A minibinder against the ATP synthase epsilon chain

Target, the ATP synthase epsilon chain of Chelativorans sp.: MAKTFTFELVSPERLLLSEEVEQVVIPGTEGEMTVMAEHAPVMTGIKPGVITVVRAGSEREQFVVFGGFADITPDGCRLLAESATRVKELDRADLARRIEEVRAEVQGARDHETRTKAEEFLGQLTTLEGALLPA

Starting binder, 68 residues: SVLAKFRKNYDELKDFLEKYGTDSPKNLRIARKMFNKLIALSEVYRALKAIEKAGGPAAAEAKKLLNQ

The predicted pose of the binder on its target:
């Protein structure tokens, strides 16, 4: 029997998940991380991407997040997400529309710093869109 | 410590969302303020960790602040 830890996923709008899980894969700013019980303490930024939750019995559920922060301890993982949604509930047309909005921001940026930030975010969103497509 | 404050405020936001939800604009504003405080705490933590990692003249003070 695999050990479990408490995984919590919170956005400003709602508590999406608070339960015991076996594993969570998160898109950390330093790279993808797999979190299991007794993981060494770490805090990381979360870039736009997919969180994969593995429950007992190998049941998997996925969430799309648009940035945030995770506090990982041996007993649990507290994830704070700017925006999050279950993949089963995701409106793919809205994601495509958001990508086009950010693309327009890149085209309209007036200074280097603003343009670079928009380009980075666009890259993250398009990577996310690709990750949601079948292989 | 910054971590202790983060964890306490995280649990408070979680409990607020669970109890009240955000269907009303008032509750959404409250939840957003609590969320913004958490973001600010996370930014302070990351800044202190970066100073500690750099190993410069402020690294020892940053480590002290992280462990308060």

The site lay mostly on the target's strands, where V10, M43, F69 and L80 offered a hydrophobic surface alongside charged E8, D71 and R78. Target loops added P12, E13 and E82. The binder covered this surface with two helices. All structures and binding outcomes described here were computed, and none was measured. Each mutant was made from the baseline, the best design up to that point, and compared with it.

Mutant 1. Y10N+L17Y ranked far lower than the starting design. Binder Y10, in the first helix, had touched target E8, V10, R78, L79 and L80, whereas asparagine reached only R78. The new Y17 spread over target V10 and P12 through L15 and formed backbone hydrogen bonds. Losing the ring at position 10 probably outweighed these additions, although the replacements were not separated.

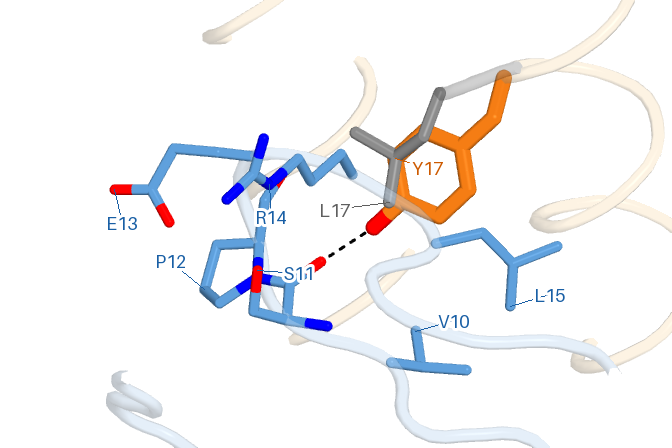
L17Y near target V10 through L15, with the old side chain gray, the new one orange and target residues blue. Here and below, any dashes link polar atoms that lie close in one sampled model; only those that persist from model to model count as bonds in the text.

Mutant 2. L17I+F35Y+K49Q gave a slight predicted gain and became the baseline. Isoleucine kept the contact with target R14 and added P12, a suitable nonpolar partner. In the second helix, Y35 stayed against target P12, L80 and E82 but left A81, while position 49 had no stable contact before or after. No single replacement could be credited.

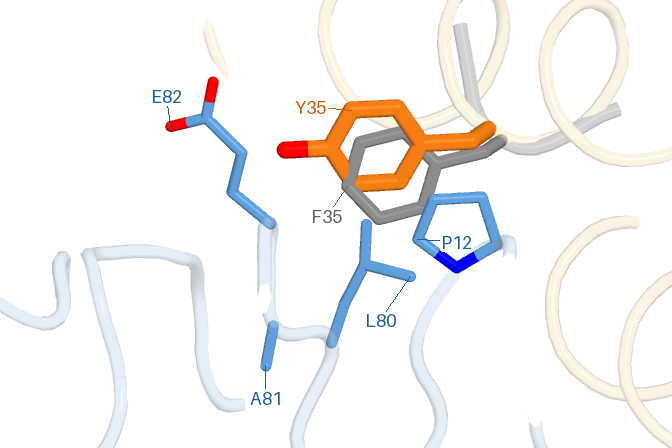
F35Y beside target P12, L80, A81 and E82.

Mutant 3. R7K+Y10F+L38A was predicted to be harmless, and the baseline stood. Lysine lost the arginine's salt bridge to target D71, and alanine only grazed target L80, which leucine had rested against. Phenylalanine gave up the tyrosine's hydrogen bonds but kept all its neighbours, which may explain why the losses were tolerated.

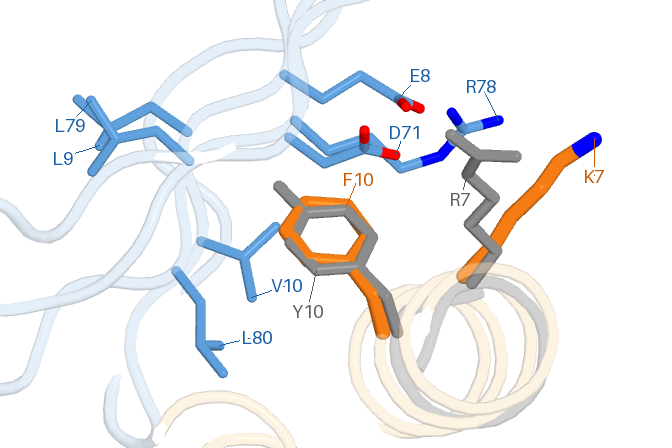
Y10F and R7K with target E8, V10, D71 and R78 through L80.

Mutant 4. Y10F alone left the ranking about the same and was not adopted. Removing the hydroxyl broke hydrogen bonds to the backbone of target E8 and L79, while the ring remained among V10, R78 and L80. The ring's packing therefore appeared to matter more than those bonds.

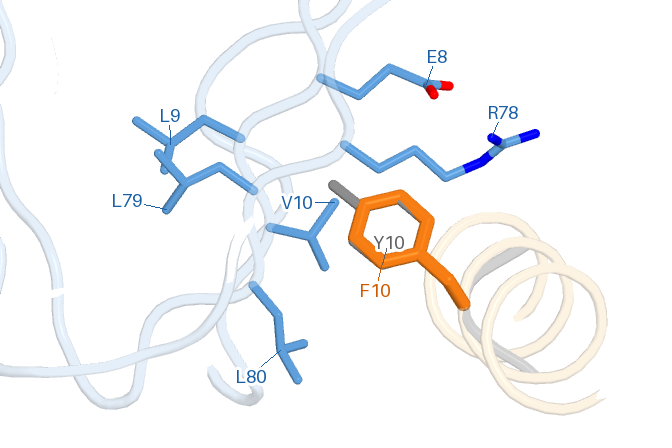
Y10F between target E8 through V10 and R78 through L80.

Mutant 5. Y10F+S42A ranked higher, and both replacements were carried forward. Binder S42, in the second helix, had touched target F69; alanine touched M43 as well. Since Y10F alone had been neutral on the same baseline, the predicted gain pointed to S42A, at least in this pairing. A small nonpolar side chain plausibly suited these hydrophobic neighbours better than a hydroxyl, which is costly to remove from water.

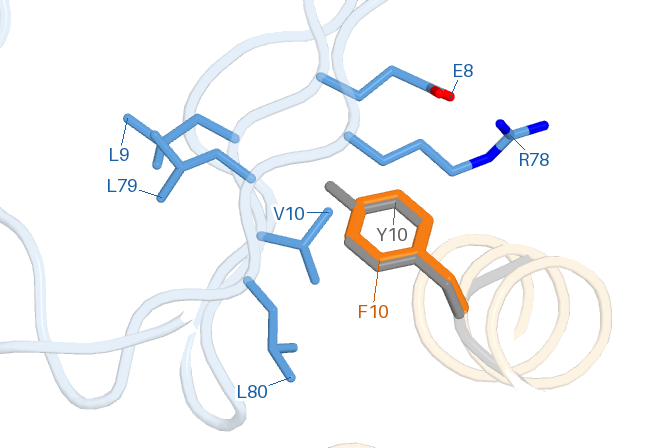
Y10F with target E8, L9, V10, R78, L79 and L80.

Mutant 6. For R7Y+F10Q, the predicted effect was strongly negative. Tyrosine exchanged the salt bridge to target D71 for a hydrogen bond. Glutamine hydrogen-bonded to target R78 and still met L80, but lost E8, V10 and L79. As in mutant 1, a polar residue at position 10 withdrew from hydrophobic surface, the likely but not isolated cause.

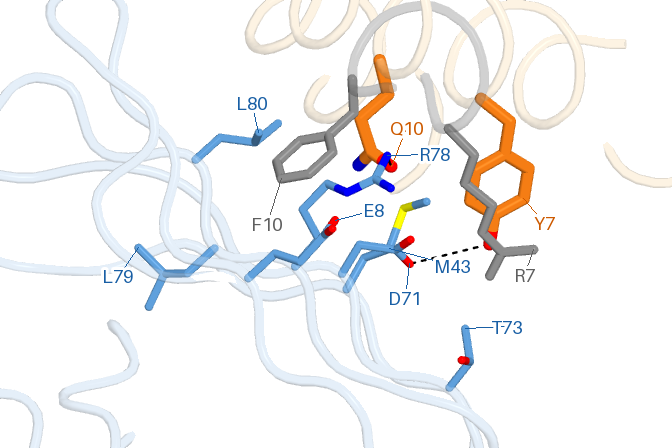
F10Q and R7Y near target E8, M43, D71, T73 and R78 through L80.

Mutant 7. A31W+R32I brought a large predicted loss. Both original residues, in the second helix, had touched target P12, and R32 had formed a salt bridge with target E13. Tryptophan kept P12 and reached target E82, but isoleucine made no lasting contact. Either the added bulk beside the loop or the removal of the long, charged arginine could have been responsible.

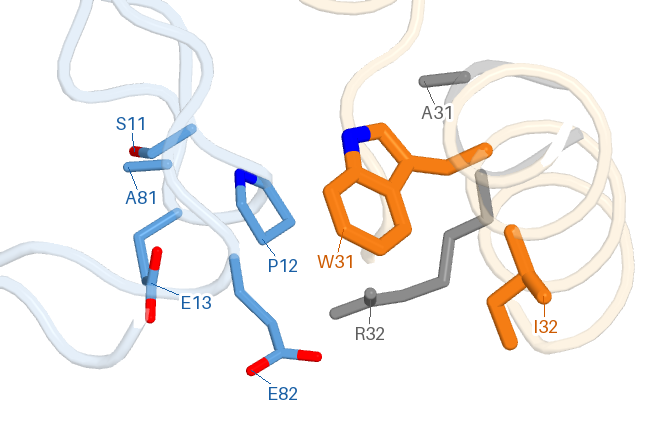
A31W and R32I beside target S11, P12, E13, A81 and E82.

Mutant 8. D11I had a neutral predicted effect and was set aside. This first-helix aspartate had paired with target R78 while lying near the like charge of target E8. Isoleucine engaged neither, so an attraction and a repulsion may have disappeared together.

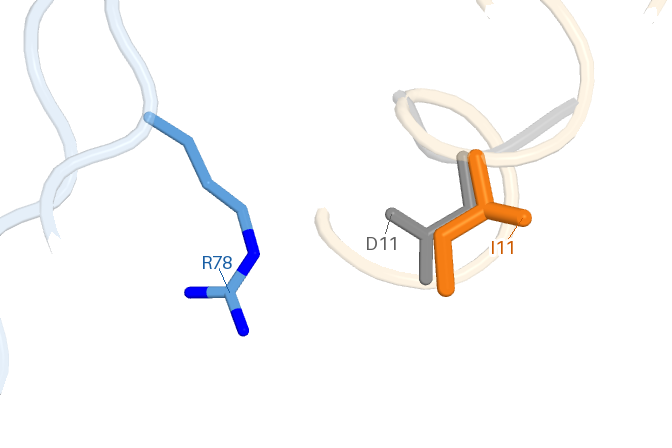
D11I near target R78.

Mutant 9. F10K+R32Y was predicted to be very harmful. Lysine gained a salt bridge to target E8, but approached positively charged R78 and lost V10 and L79. Tyrosine at position 32 kept target P12 and traded the E13 salt bridge for a hydrogen bond to the E82 backbone. The new polar contacts seemed poor substitutes for what was removed, though the cost could not be divided between the positions.

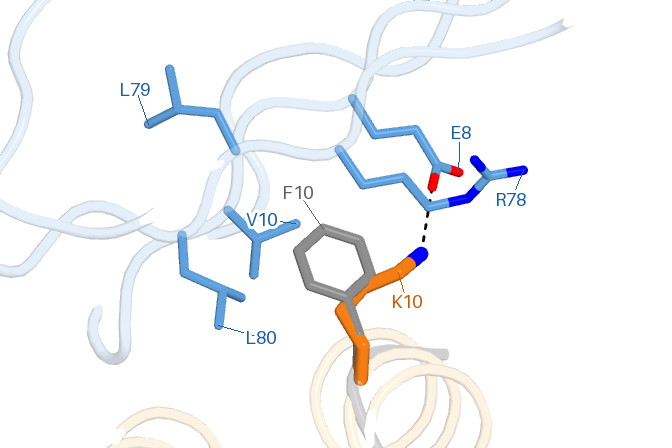
F10K with target E8, V10, R78, L79 and L80.

Mutant 10. Y35F+I39K ranked about level with the baseline, which was retained. Phenylalanine preserved the ring contacts with target P12, L80, A81 and E82 but lost a hydrogen bond to E82. One turn along the helix, lysine gave up the isoleucine's contacts with target F69 and L80 and formed a salt bridge to E82, possibly offsetting the losses.

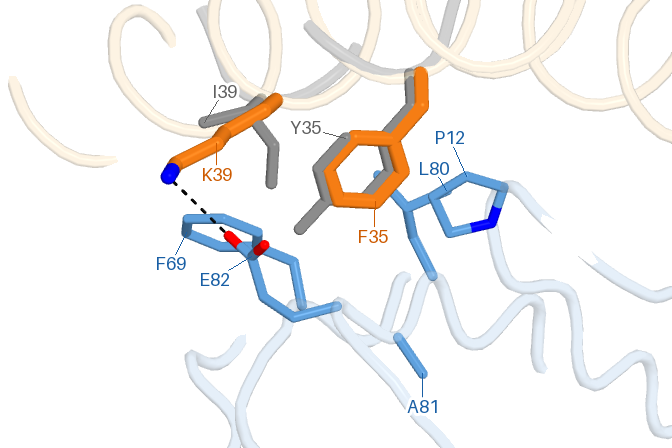
Y35F and I39K near target P12, F69 and L80 through E82.

Mutant 11. A31F ranked lower. Alanine had touched only target P12, whereas phenylalanine also reached V10, E13 and R14. Elsewhere, binder F10 lost target L79, and binder R7 no longer lay against target R78. The larger side chain may have shifted the binder, adding local contacts at the expense of the overall fit.

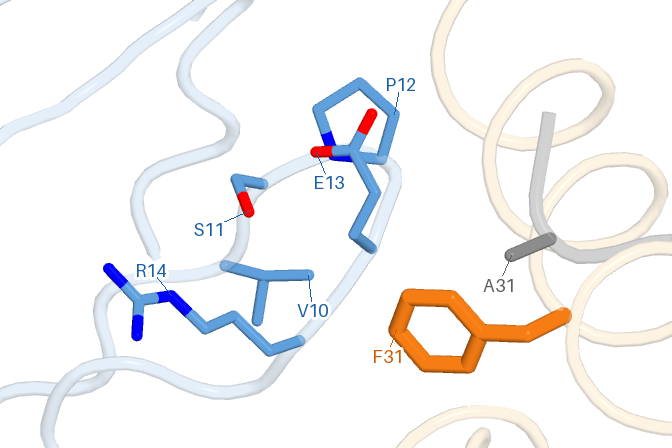
A31F against target V10 through R14.

Mutant 12. With F10M+Y35F came a large predicted loss. Methionine retained target V10, R78 and L80 but lost E8 and L79, while F35 kept the tyrosine's neighbours without its hydrogen bond and added target S11. Because Y35F had been tolerated in mutant 10, methionine was the likelier cause. A flexible hydrophobic chain apparently could not stand in for a flat ring.

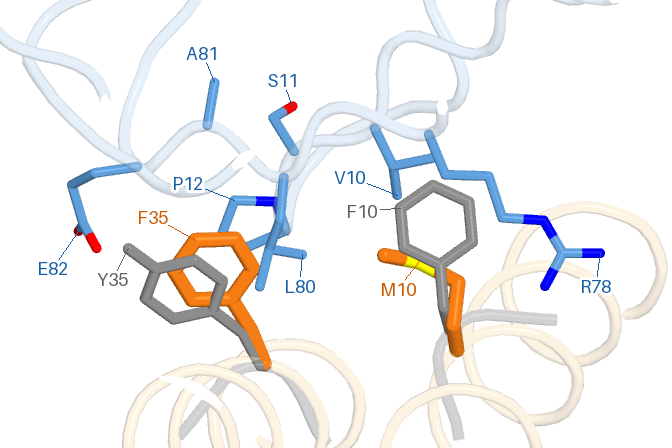
Y35F and F10M with target V10 through P12, R78 and L80 through E82.

Mutant 13. The predicted effect of R7D+I17L+Y35F was negative. Aspartate reversed the charge relationships at position 7, pairing with target R78 while facing the like charge of D71. Leucine kept target R14 but exchanged P12 for L15, and F35 again lacked the bond to target E82. Binder F10 also lost target L79, as in mutant 11, but the contacts did not single out a cause.

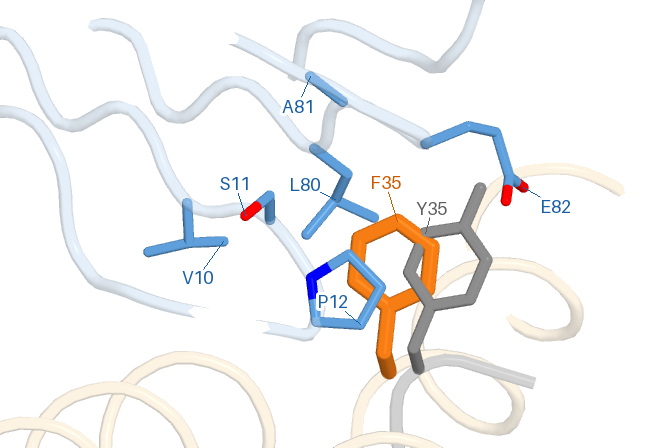
Y35F between target V10 through P12 and L80 through E82.

Mutant 14. I39K+I51A ranked slightly higher and became the baseline. Lysine stayed against target F69 and lost L80, this time without a salt bridge to E82. Position 51, farther along the second helix, had no persistent target contact in either form. The contacts did not explain the predicted gain.

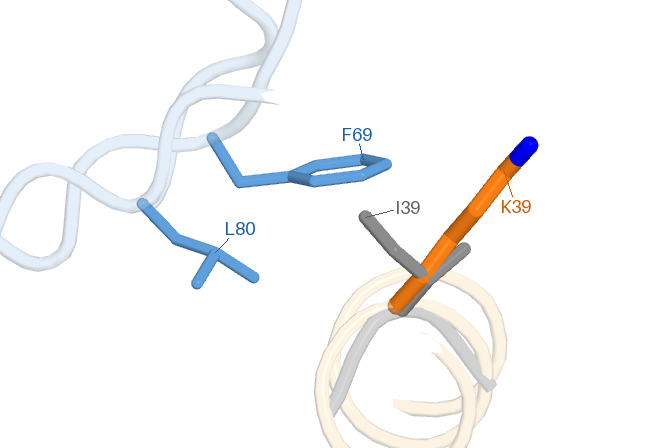
I39K beside target F69 and L80.

Mutant 15. R46V was predicted to be slightly helpful and was kept. This second-helix arginine had hydrogen-bonded to target T29 and touched M43, T44 and F69; valine retained only hydrophobic M43 and F69. Binder Q49 now met target M43 and hydrogen-bonded to its backbone, although binder A42 lost touch with it. A compact nonpolar residue may have let this stretch of helix settle more favorably.

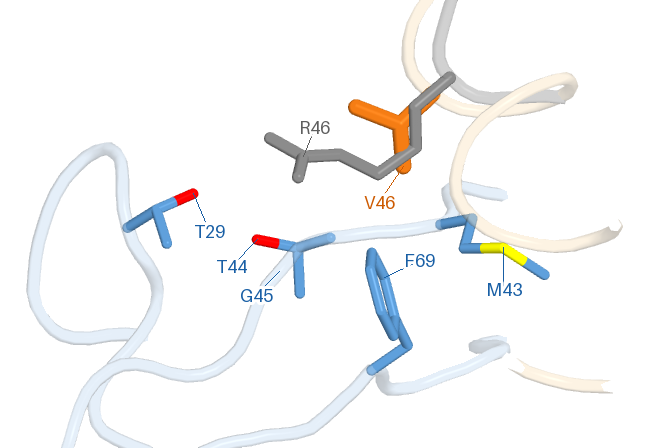
R46V with target T29, M43, T44, G45 and F69.

Mutant 16. R7E+E43I made little predicted difference and was not carried forward. Glutamate formed a salt bridge with target R78 and lay near the like charge of D71, the reverse of arginine's arrangement. Between these opposite charges, either sign met both attraction and repulsion. Isoleucine at binder position 43 simply maintained the contact with target F69.

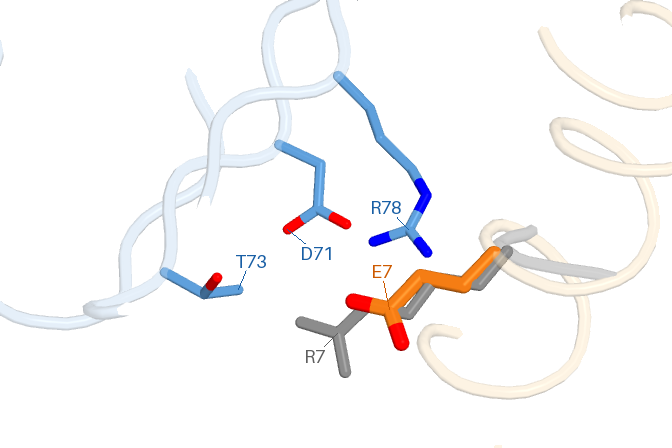
R7E near target D71, T73 and R78.

Mutant 17. F10Y+E43Q ranked about the same, leaving the baseline in place. Tyrosine restored the hydrogen bonds to the backbone of target E8 and L79, and glutamine kept the contact with target F69. In agreement with mutant 4, the two aromatic residues seemed interchangeable at position 10.

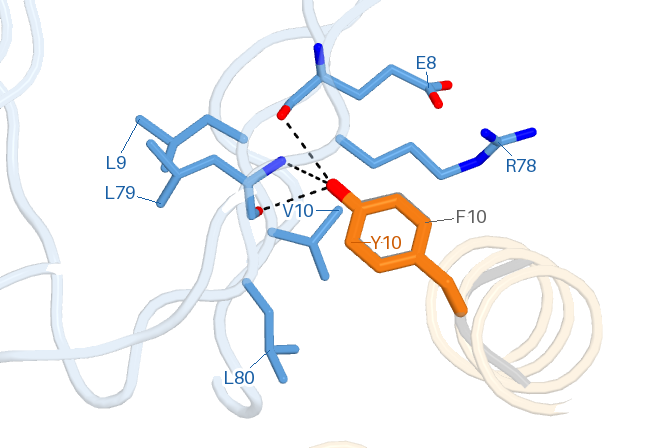
F10Y among target E8 through V10 and R78 through L80.

The best design was mutant 15, which carried Y10F+L17I+F35Y+I39K+S42A+R46V+K49Q+I51A. It ranked far higher than the start, and its interface was predicted with confidence.

Final binder: SVLAKFRKNFDELKDFIEKYGTDSPKNLRIARKMYNKLKALAEVYVALQAAEKAGGPAAAEAKKLLNQ

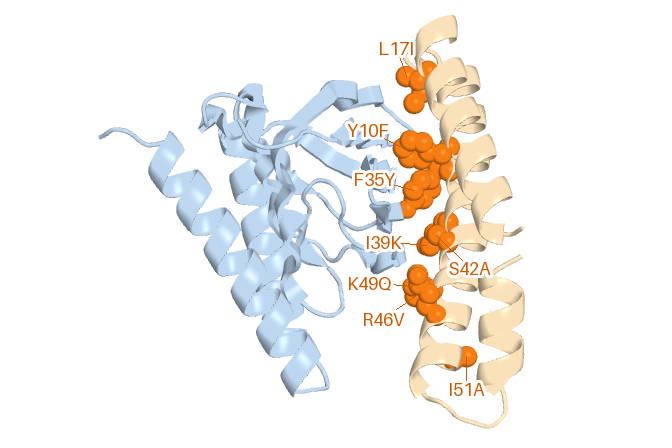
The final complex, with the target pale blue, the binder pale orange and side chains that differ from the start as orange spheres.

Above all, the predictions favored an aromatic ring at binder position 10, set against target E8, V10, R78, L79 and L80. Phenylalanine and tyrosine served about equally, whereas every mutant with asparagine, glutamine, lysine or methionine there ranked far lower, each alongside a second replacement. Either phenylalanine or tyrosine also fitted position 35, over target P12 and L80. Near target M43 and F69, the predictions favored compact nonpolar residues, alanine at binder position 42 and, slightly, valine at 46.

Beside target P12 and E13, the favored arrangement was a small alanine at binder position 31 and arginine at 32, although the arginine was never replaced alone. Binder positions 7, 11, 39 and 43 accepted changes of charge in at least some mutants. The changes to avoid were loss of the ring at position 10 and added bulk at 31, even when the replacement offered a new hydrogen bond, a salt bridge or more contacts.